The target is an antibiotic biosynthesis monooxygenase family protein from Nocardiopsis.

Target sequence: MLTLIITFTVTGDPDAFVEAQSAVIAHASGFPGFGGSQLHRSLTDPNTYVEVVEWADADAHRAAVADPDFRLRLGEMARHVTASSDRFEPIGAH

Starting antibody Fv, numbered sequentially along each chain: VH: QVQLVQSGAEVKKPGASVKVSCKASGYTFTSYDINWVRQAPGQGLEWIGWIYPGDGETKYNEKFKGRVTMTRDTSISTAYMELSRLRSDDTAVYYCATQGDLFDPTKGYWGQGTLVTVSS VL: DIQMTQSPSSLSASVGDRVTITCKASQNIALFLAWFQQKPGKAPKALIYSARKLESGVPSRFSGSGSGTDFTLTISSLQPEDFATYYCQQDLKYPYTFGQGTKLEIK

Structure prediction before any mutation:
């Protein structure tokens, strides 16, 4: 299981970002190994969002982000934000 | 720090094959594409293809259809590019380079280049 | 294939000048545009990724702008070490094509 945690800082209209991000996830759901996504909005900064995305493994994620149609969708979303991300694996359960 | 170290220069005759190696260090080899790019003397840059070392998937520029094969050995973090049926216009410096995703600055890591000279 | 056309093919400028190099894609590539610097006998060096983002260790006098089909690399105050050939590359869709290059000569 690969977990991506992406922090977005919206540089324009937050509603336009949320709509574009929804379109990205709709496209991502068509790829093998997509495990879902949850978008979170900061309660203290209205321009900050965090997305937690699950993929079956790094290979599934790589295959998706190599696809030209998905890349175009990601690039169109990226016009609305600045972003940083990292890759995680589960290490504990409660 | 990321490093890509390529094999040494090669001199080949027309019709032969060449296999260039690219040894990666300083990052998780199986997580990022390796691109192959060439540059003929005095010319611009030409993309040959990529390999994803995680599963070995490749994409090739159709210009090289049937003549290029990219492989990797994950046990030694090494990618390979083999070009067959060499012609004089395949004389070029061949580069390997890393590629990442949209949110990762991945274009800063190139191998030193491998000169392949094809002559009679 | 997506064709990348750079302008100008070459230029000469003086130290301290503002230099602008353009790159045009034959179709929408969103932000999937990179800029590289290459000095004679050396591998290319990445300057800009995602059209606008500066690579680590690249001087702040370099900047990138544009999206879609029209892109610009700017050097705000030209330095002697900026003498090189500059390439753009799209990485939206394979084959990941390069522009033909722009040779920058310092007067």
């Amino acid at each position: 299981m690969l977990t991506l945690i992406i922090t977005f800082t919206v540089t324009g209209d937050p509603d336009a970002f949320v709509e574009a991000q929804s379109a990205v996830i709709a496209h991502a759901s068509g790829f093998p190994g997509f495990g879902g996504s949850q978008l979170h909005r900061s309660l203290t900064d209205p321009n900050t969002y965090v997305e937690v995305v699950e993929w079956a493994d790094a290979d599934a994620h790589r295959a998706a982000v190599a696809d030209p149609d998905f890349r175009l969708r990601l690039g169109e979303m990226a016009r609305h934000v600045t972003a940083s991300s990292d890759r995680f694996e589960p290490i504990g359960a409660h | 720090q990321v490093q890509l170290v390529q094999s040494g220069a090669e001199v080949k005759k027309p019709g032969a094959s060449v296999k260039v190696s690219c040894k990666a260090s300083g990052y998780t080899f199986t997580s990022y594409d390796i691109n192959w790019v060439r540059q003929a003397p005095g010319q611009g840059l030409e993309w040959i293809g990529w390999i994803y070392p995680g599963d070995g998937e490749t994409k090739y520029n159709e210009k090289f259809k049937g003549r290029v094969t990219m492989t990797r050995d994950t046990s030694i973090s090494t990618a390979y590019m083999e070009l067959s049926r060499l012609r004089s216009d395949d004389t070029a410096v061949y580069y390997c380079a890393t590629q990442g995703d949209l949110f990762d600055p991945t274009k800063g890591y190139w191998g030193q280049g491998t000169l392949v000279t094809v002559s009679s | 294939d997506i064709q990348m056309t750079q302008s100008p093919s070459s230029l000469s400028a003086s130290v301290g000048d503002r230099v602008t190099i353009t790159c045009k894609a034959s179709q929408n590539i969103a932000l999937f545009l990179a800029w590289f610097q290459q000095k004679p006998g050396k591998a290319p060096k990445a300057l800009i990724y995602s059209a606008r983002k500066l690579e680590s260790g690249v001087p702040s006098r370099f900047s990138g702008s544009g999206s879609g089909t029209d892109f610009t690399l700017t050097i705000s105050s030209l330095q002697p070490e900026d003498f090189a050939t500059y390439y753009c590359q799209q990485d939206l869709k394979y084959p990941y094509t390069f522009g033909q290059g722009t040779k920058l000569e310092i007067k």

All structures and binding effects described here are computed predictions, and none is an experimental measurement.

The first mutant is heavy S31R + D33F with light L92I. Heavy Ser31 has no partner, heavy Asp33 forms a salt bridge with target Arg62, and light Leu92 lies against target Arg71 and Leu72. This variant is predicted to perform far worse than the starting design, which remains the reference. The model cannot place it reliably, so blaming the removed acid is only a guess.

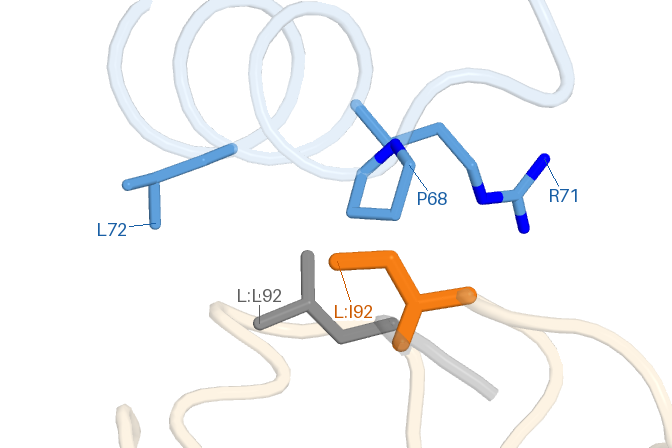
Light L92I beside target Pro68, Arg71 and Leu72, with the old side chain in gray, the new one in orange and the target in blue. Throughout, dashed lines are the polar contacts of just the one model drawn; the text follows the consensus of the predictions, so the two can differ.

Next comes heavy S31D + D55N with light F32W + D91T. Neither heavy residue holds the target. Light Phe32 rests on target Arg71 and Gly75, and the light Asp91 backbone hydrogen-bonds to that arginine. Predicted affinity improves, and this becomes the reference. Heavy Asp31 pairs with target Arg87, while light Trp32 reaches Leu74 and hydrogen-bonds to the Arg71 backbone, which phenylalanine's ring cannot do. Either gain could be responsible. Light Thr91 keeps the backbone bond, and heavy Asn55 grazes target Asp59.

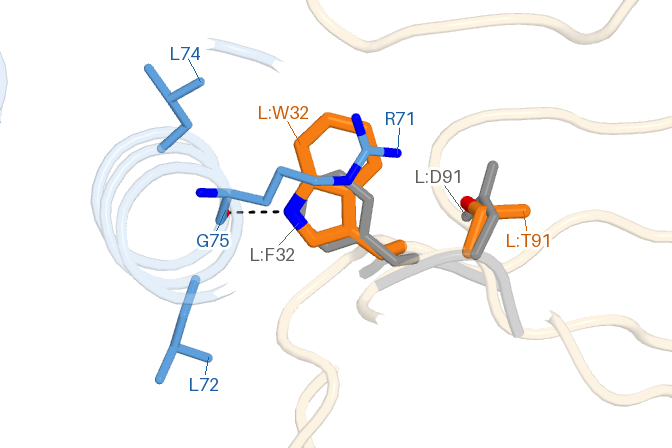
Light F32W + D91T with target Arg71, Leu72, Leu74 and Gly75.

Heavy D101E + P105D with light L31I changes two uncommitted CDR-H3 residues and a leucine touching target Ala78 and Arg79. Judged against the reference, it confers improved predicted binding and is carried forward. Heavy Glu101 forms a salt bridge with target Arg71, plausibly thanks to its longer reach. Light Ile31 and Trp32 settle over target Gly75, and heavy Asp105 finds no partner.

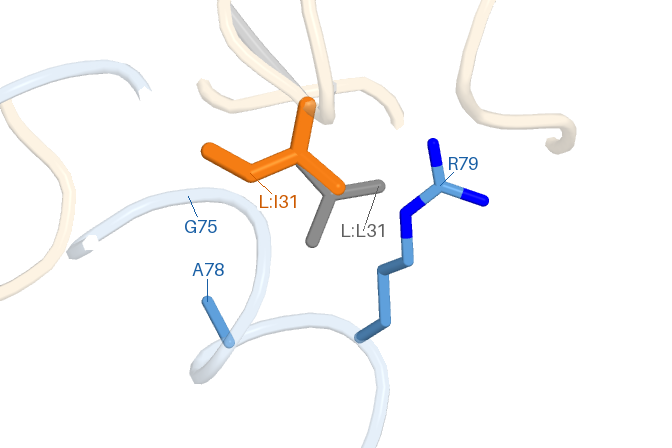
Light L31I with target Gly75, Ala78 and Arg79.

Heavy E101Y with light W32Q + R52E + K53L replaces that glutamate, the tryptophan, and two CDR-L2 residues that hydrogen-bond to the target backbone, light Arg52 at Ala78 and Val81, and light Lys53 at Ala83. Modelled binding is severely impaired. Heavy Tyr101 trades the salt bridge for contact with target Val65, and both CDR-L2 positions let go. Light Gln32 keeps the bond to the Arg71 backbone but not the ring's packing. The damage may well be cumulative.

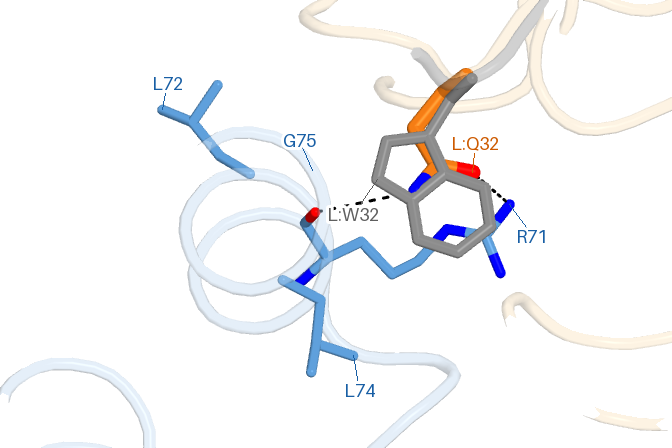
Light W32Q with target Arg71, Leu72, Leu74 and Gly75.

In heavy Y32D with light A30V + L92F, the outgoing tyrosine skims target Arg87, the alanine sits on Gly75, and the leucine covers Arg71 and Leu72. From what the model says, these edits likely diminish binding. Heavy Asp32 engages nothing, and light Phe92 keeps leucine's partners. Light Val30 spreads onto target Glu76 as light Asn28 loses its hydrogen bond there, which suggests crowding.

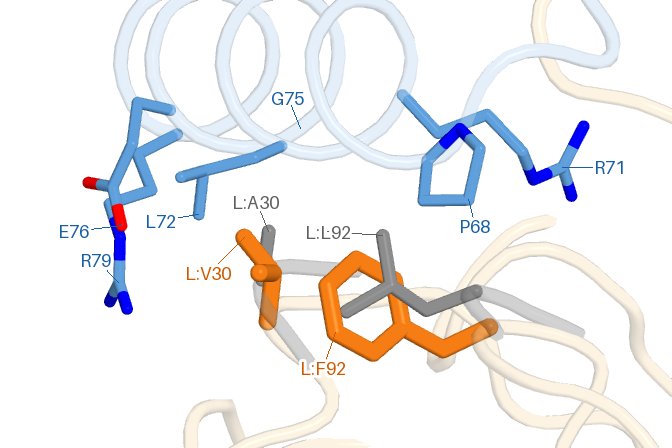
Light A30V + L92F with target Pro68, Arg71, Leu72, Gly75, Glu76 and Arg79.

Heavy Y52H + N55Y with light A30L + L92F revisits those two light positions. Heavy Tyr52 hydrogen-bonds to target Asp59 and leans on Arg62, with heavy Asn55 at the edge of Asp59. The variant is predicted to perform far worse than the reference. No trustworthy binding pose emerges, so there are no contacts to explain why.

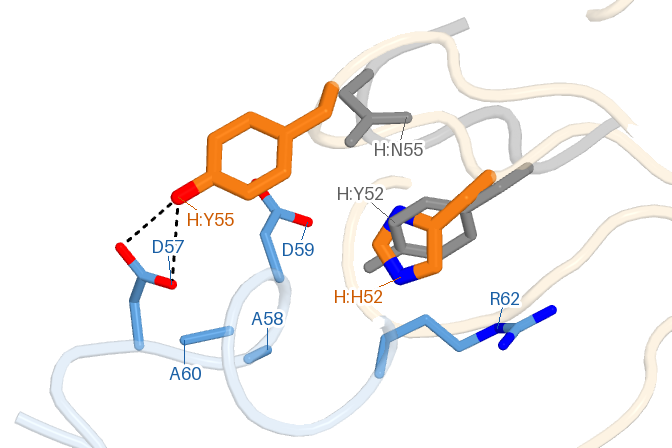
Heavy Y52H + N55Y with target Asp57, Ala58, Asp59, Ala60 and Arg62.

Light N28S + A30L alters just the asparagine bonded to target Glu76 and the alanine on Gly75. Predicted affinity falls steeply. Light Ser28 makes no lasting contact, and although light Leu30 adds target Leu72, framework residue light Ser67 loses its bond to Arg79. Serine may be too short, or leucine may push the loop off the helix.

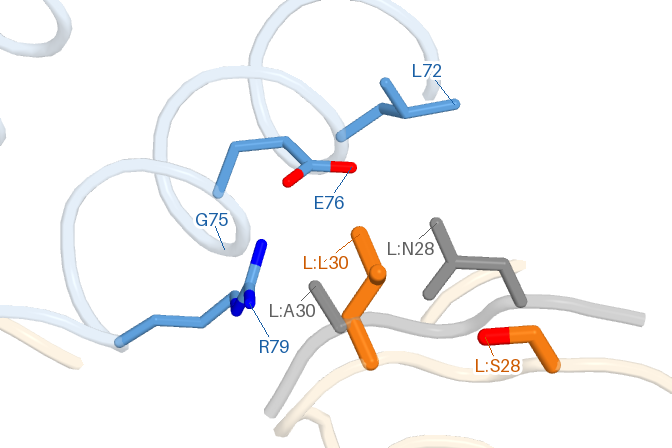
Light N28S + A30L with target Leu72, Gly75, Glu76 and Arg79.

Heavy F103R with light I31K puts charges at two hydrophobic positions. The phenylalanine nestles among target Ile6, Phe8, Ala83 and Ser85, and the isoleucine covers Gly75. Relative to the reference, computed binding is greatly diminished. Heavy Arg103 ends up beside target Arg87, and light Lys31 shifts to Ala78. Vacating a greasy site and bringing like charges together are both probably costly.

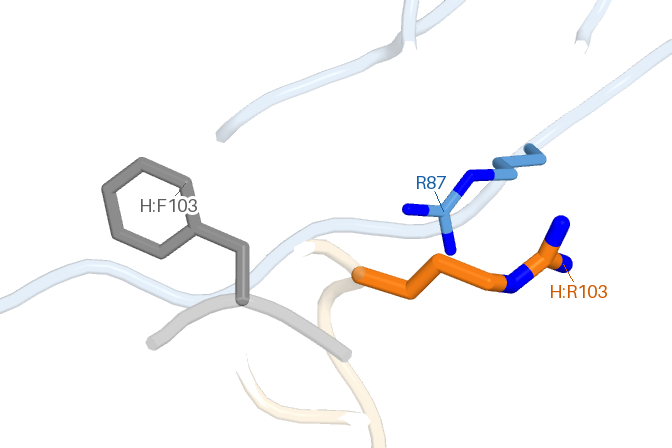
Heavy F103R near target Arg87, with the old binder laid onto the new pose.

Heavy F103T with light Y94R changes the same phenylalanine, plus a tyrosine that only brushes target Ala66. Binding is predicted to be impaired. Light Arg94 is as marginal as the tyrosine, whereas heavy Thr103 loses hold of the target altogether. The likelier cause is that threonine is too small and polar for the ring's site.

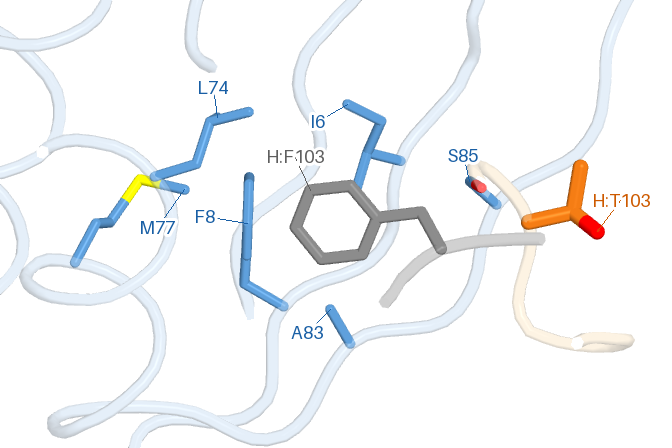
Heavy F103T with target Ile6, Phe8, Leu74, Met77, Ala83 and Ser85.

Then we have heavy Y52S + L102F with light I31L + L92I. On the target, the tyrosine holds Asp59 and Arg62, the heavy leucine Ala78, the isoleucine Gly75, and the light leucine Arg71 and Leu72. The model suggests weaker binding. Heavy Phe102 reaches target Ile6, Val65, Leu74 and Ser85, but heavy Ser52 hardly meets Arg62. Heavy Asp31 loses its salt bridge, and heavy Glu101 swaps target Arg71 for Arg62. The extra packing apparently does not repay the disturbed polar contacts.

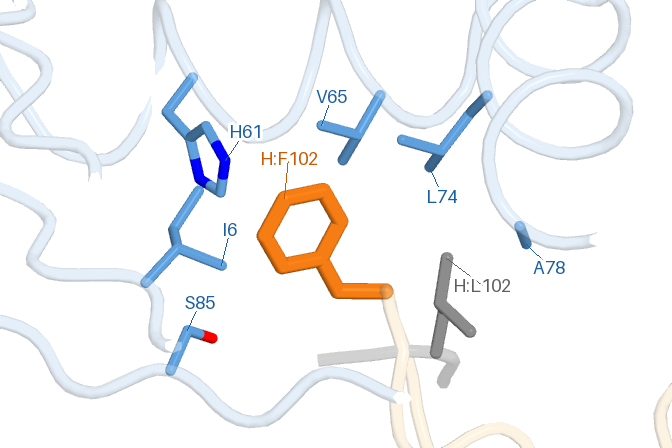
Heavy L102F with target Ile6, His61, Val65, Leu74, Ala78 and Ser85.

Heavy T106F with light K93M replaces a threonine with no target partner and a lysine in glancing contact with target Pro68. This variant is predicted to outperform the reference and takes its place. Light Met93 lies against Pro68, a sensible match of nonpolar surfaces. Heavy Phe106 stays off the target, but heavy Phe103 gains a backbone-to-backbone bond with Ser85, and light Thr91 a further bond to Arg71. An indirect effect of the heavy edit is therefore possible too.

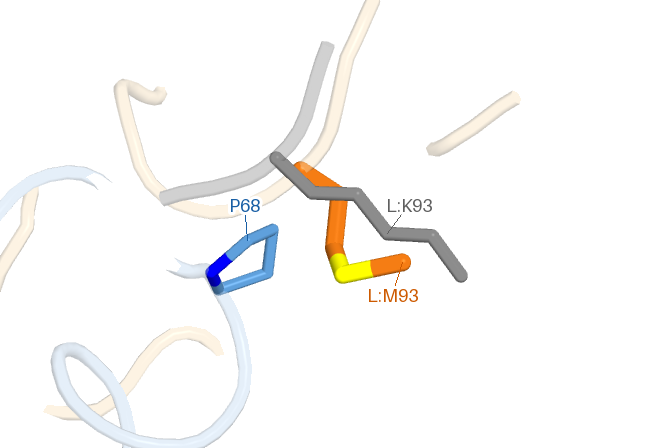
Light K93M with target Pro68.

Heavy F103V with light W32Q edits two aromatics. The phenylalanine now contacts target Phe8, Leu74, Met77 and Ala83, and the tryptophan spans Arg71, Leu74 and Gly75. Computed affinity drops sharply. Heavy Val103 touches target Val65 and Leu74 but leaves Phe8, Met77 and Ala83. Light Gln32 hydrogen-bonds to Arg71 yet covers neither Leu74 nor Gly75. Hydrogen bonds seem a poor substitute for broad rings here.

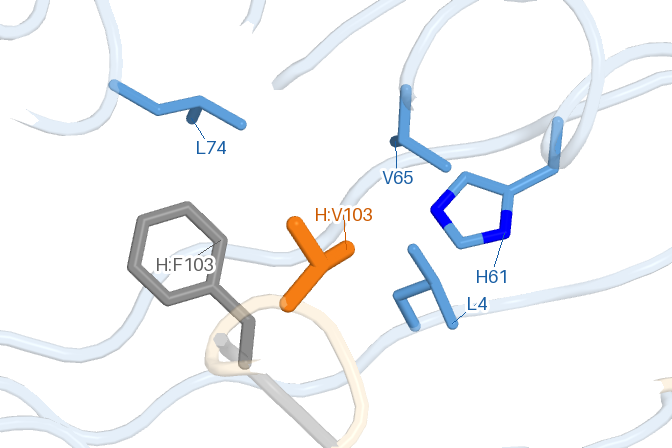
Heavy F103V with target Leu4, His61, Val65 and Leu74, the old binder laid onto the new pose.

Heavy Y32I with light N28D + I31F + L92I starts from a tyrosine skirting target Arg87, an asparagine bonded to Glu76 and Arg79, an isoleucine on Gly75, and a leucine across Pro68, Arg71 and Leu72. Compared with the reference, predicted binding is much reduced. Light Asp28 faces the like charge of target Glu76, a plausible penalty. Light Phe31 extends to Ala78 and Arg79 while light Trp32 slips off Gly75. Light Ile92 gives up Pro68, and heavy Ile32 has no partner.

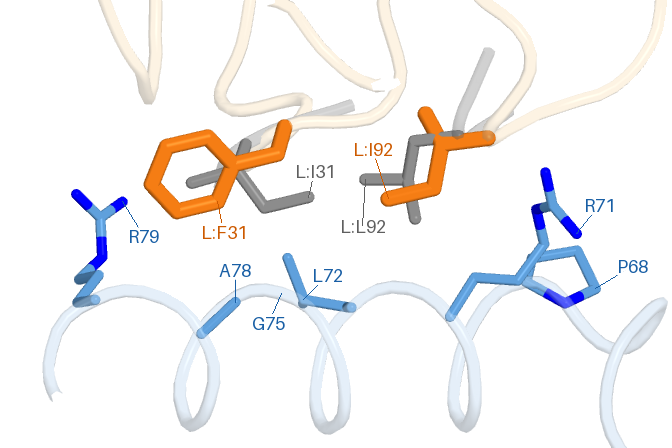
Light I31F + L92I with target Pro68, Arg71, Leu72, Gly75, Ala78 and Arg79.

Heavy D33E with light N28R + W32Y + L92Y changes the acid paired with target Arg62 and three residues gripping the helical stretch from Pro68 to Arg79. Modelled binding is badly impaired. Heavy Glu33 keeps the salt bridge, so suspicion falls on the light chain. There Arg28 disengages, Tyr32 retains only target Arg71, and Tyr92 only target Leu72.

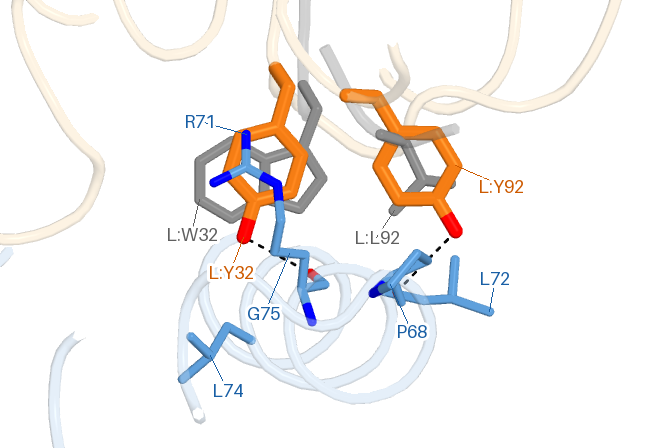
Light W32Y + L92Y with target Pro68, Arg71, Leu72, Leu74 and Gly75.

Heavy N55S with light I31L + T91D + Y94P replaces residues that respectively graze target Asp59, cover Gly75, bond to Arg71, and bond to the Ala66 backbone while touching Pro68. According to the model, binding is likely about unchanged, and the reference stays. Light Asp91 forms a salt bridge with target Arg71, light Leu31 moves to Ala78, and light Pro94 loses the Ala66 bond. Either these positions are tolerant or the gains and losses cancel.

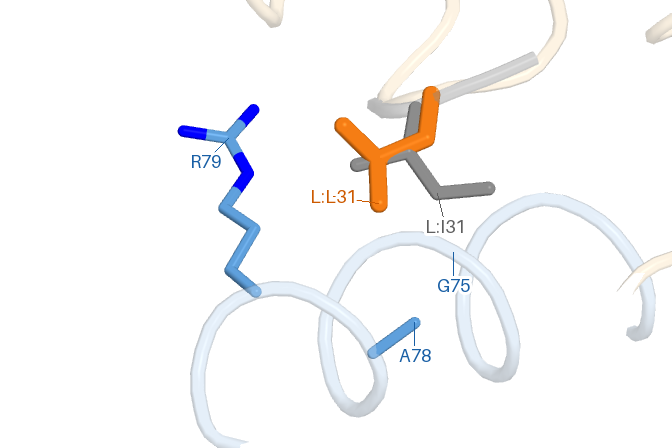
Light I31L with target Gly75, Ala78 and Arg79.

Heavy Y52E + N55G with light I31V + Y94R returns to three of those positions, adding the tyrosine that holds target Asp59 and Arg62. The variant is predicted to perform worse than the reference. Heavy Glu52 pairs with Arg62, but heavy Asp33 loses its own bridge there, so the acids may simply compete. Heavy Gly55 touches nothing, light Val31 stays on target Gly75, and light Arg94 only skims Ala66.

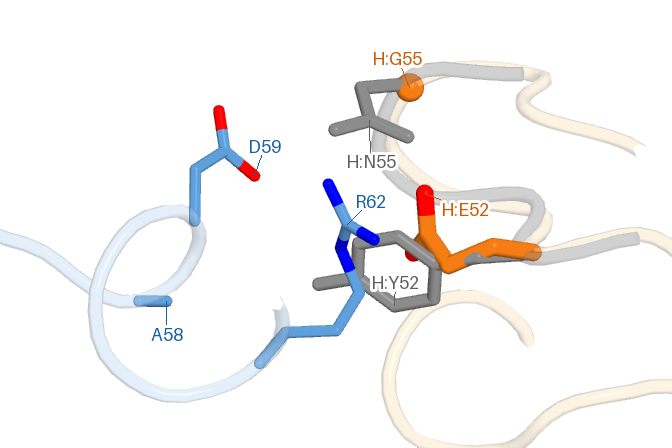
Heavy Y52E + N55G with target Ala58, Asp59 and Arg62.

In heavy N55I with light N28D + I31Y + T91V, the old residues meet the target at Asp59, at Glu76 and Arg79, at Gly75, and at Arg71, respectively. Predicted affinity worsens greatly. Heavy Ile55 and light Tyr31 add packing, but light Asp28 loses the asparagine's hydrogen bonds, and light Val91 keeps only its backbone bond. As with phenylalanine, a ring at light 31 accompanies light Trp32 leaving target Gly75, though both mutants also carry light N28D.

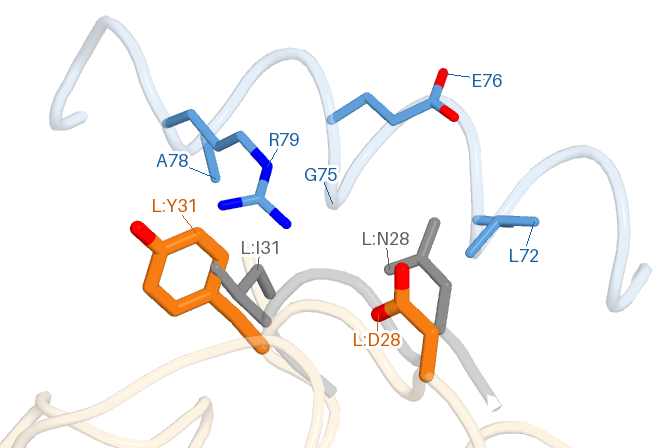
Light N28D + I31Y with target Leu72, Gly75, Glu76, Ala78 and Arg79.

Heavy D33M + Y52E with light L92A + Y94N replaces two partners of target Arg62 and two CDR-L3 residues flanking Pro68. Judged against the reference, it confers diminished predicted binding. Heavy Glu52 takes over the salt bridge, but heavy Met33 and light Asn94 fall out of contact, light Ala92 scarcely reaches the target, and heavy Phe103 loses its backbone bonds to Ser85. Relocating the acid probably cannot cover so many losses.

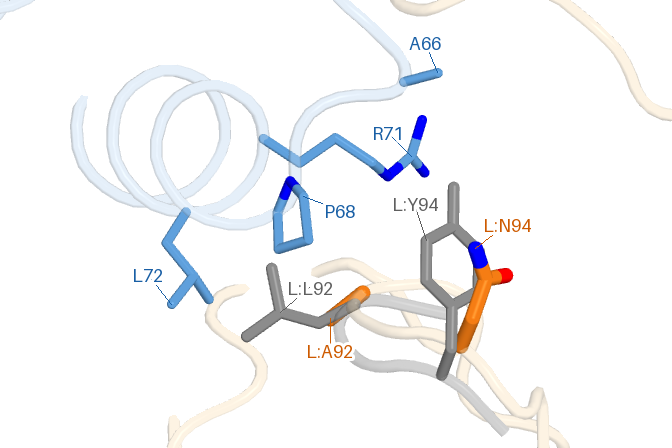
Light L92A + Y94N with target Ala66, Pro68, Arg71 and Leu72.

The best design overall carries heavy S31D + D55N + D101E + P105D + T106F and light L31I + F32W + D91T + K93M. It is predicted to bind far better than the start, with a confidently modelled interface.

Its sequence: VH: QVQLVQSGAEVKKPGASVKVSCKASGYTFTDYDINWVRQAPGQGLEWIGWIYPGNGETKYNEKFKGRVTMTRDTSISTAYMELSRLRSDDTAVYYCATQGELFDDFKGYWGQGTLVTVSS VL: DIQMTQSPSSLSASVGDRVTITCKASQNIAIWLAWFQQKPGKAPKALIYSARKLESGVPSRFSGSGSGTDFTLTISSLQPEDFATYYCQQTLMYPYTFGQGTKLEIK

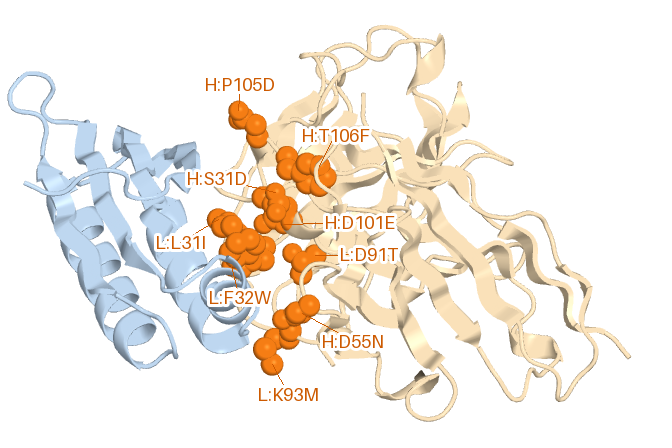
The whole final complex, target in pale blue and binder in pale orange, with side chains that differ from the start as orange spheres.

No edit was tested alone, so the preferences are inferences. The predictions favor two aromatic anchors: phenylalanine at heavy 103, among target Phe8, Leu74, Met77 and Ala83 with its backbone bonded to Ser85, and tryptophan at light 32, across Arg71, Leu74 and Gly75. Around them they favor a neutral amide at light 28 between target Glu76 and Arg79, a small alanine at light 30, an aliphatic residue at light 31, and leucine and methionine at light 92 and 93 against Pro68. Light 91 seems to accept threonine or aspartate beside target Arg71, and light Arg52 is worth keeping for its bonds to the target backbone.

The predictions also favor acids at heavy 31 and 33, facing target Arg87 and Arg62, with tyrosine at heavy 52 joining Asp59 and Arg62. The case for heavy Glu101 is weaker, since its salt bridge is not evident in the final model. They disfavor shrinking or charging the anchors, adding bulk at light 30, placing an acid beside target Glu76 or a base beside Arg87, and gaining new packing at the expense of established polar contacts.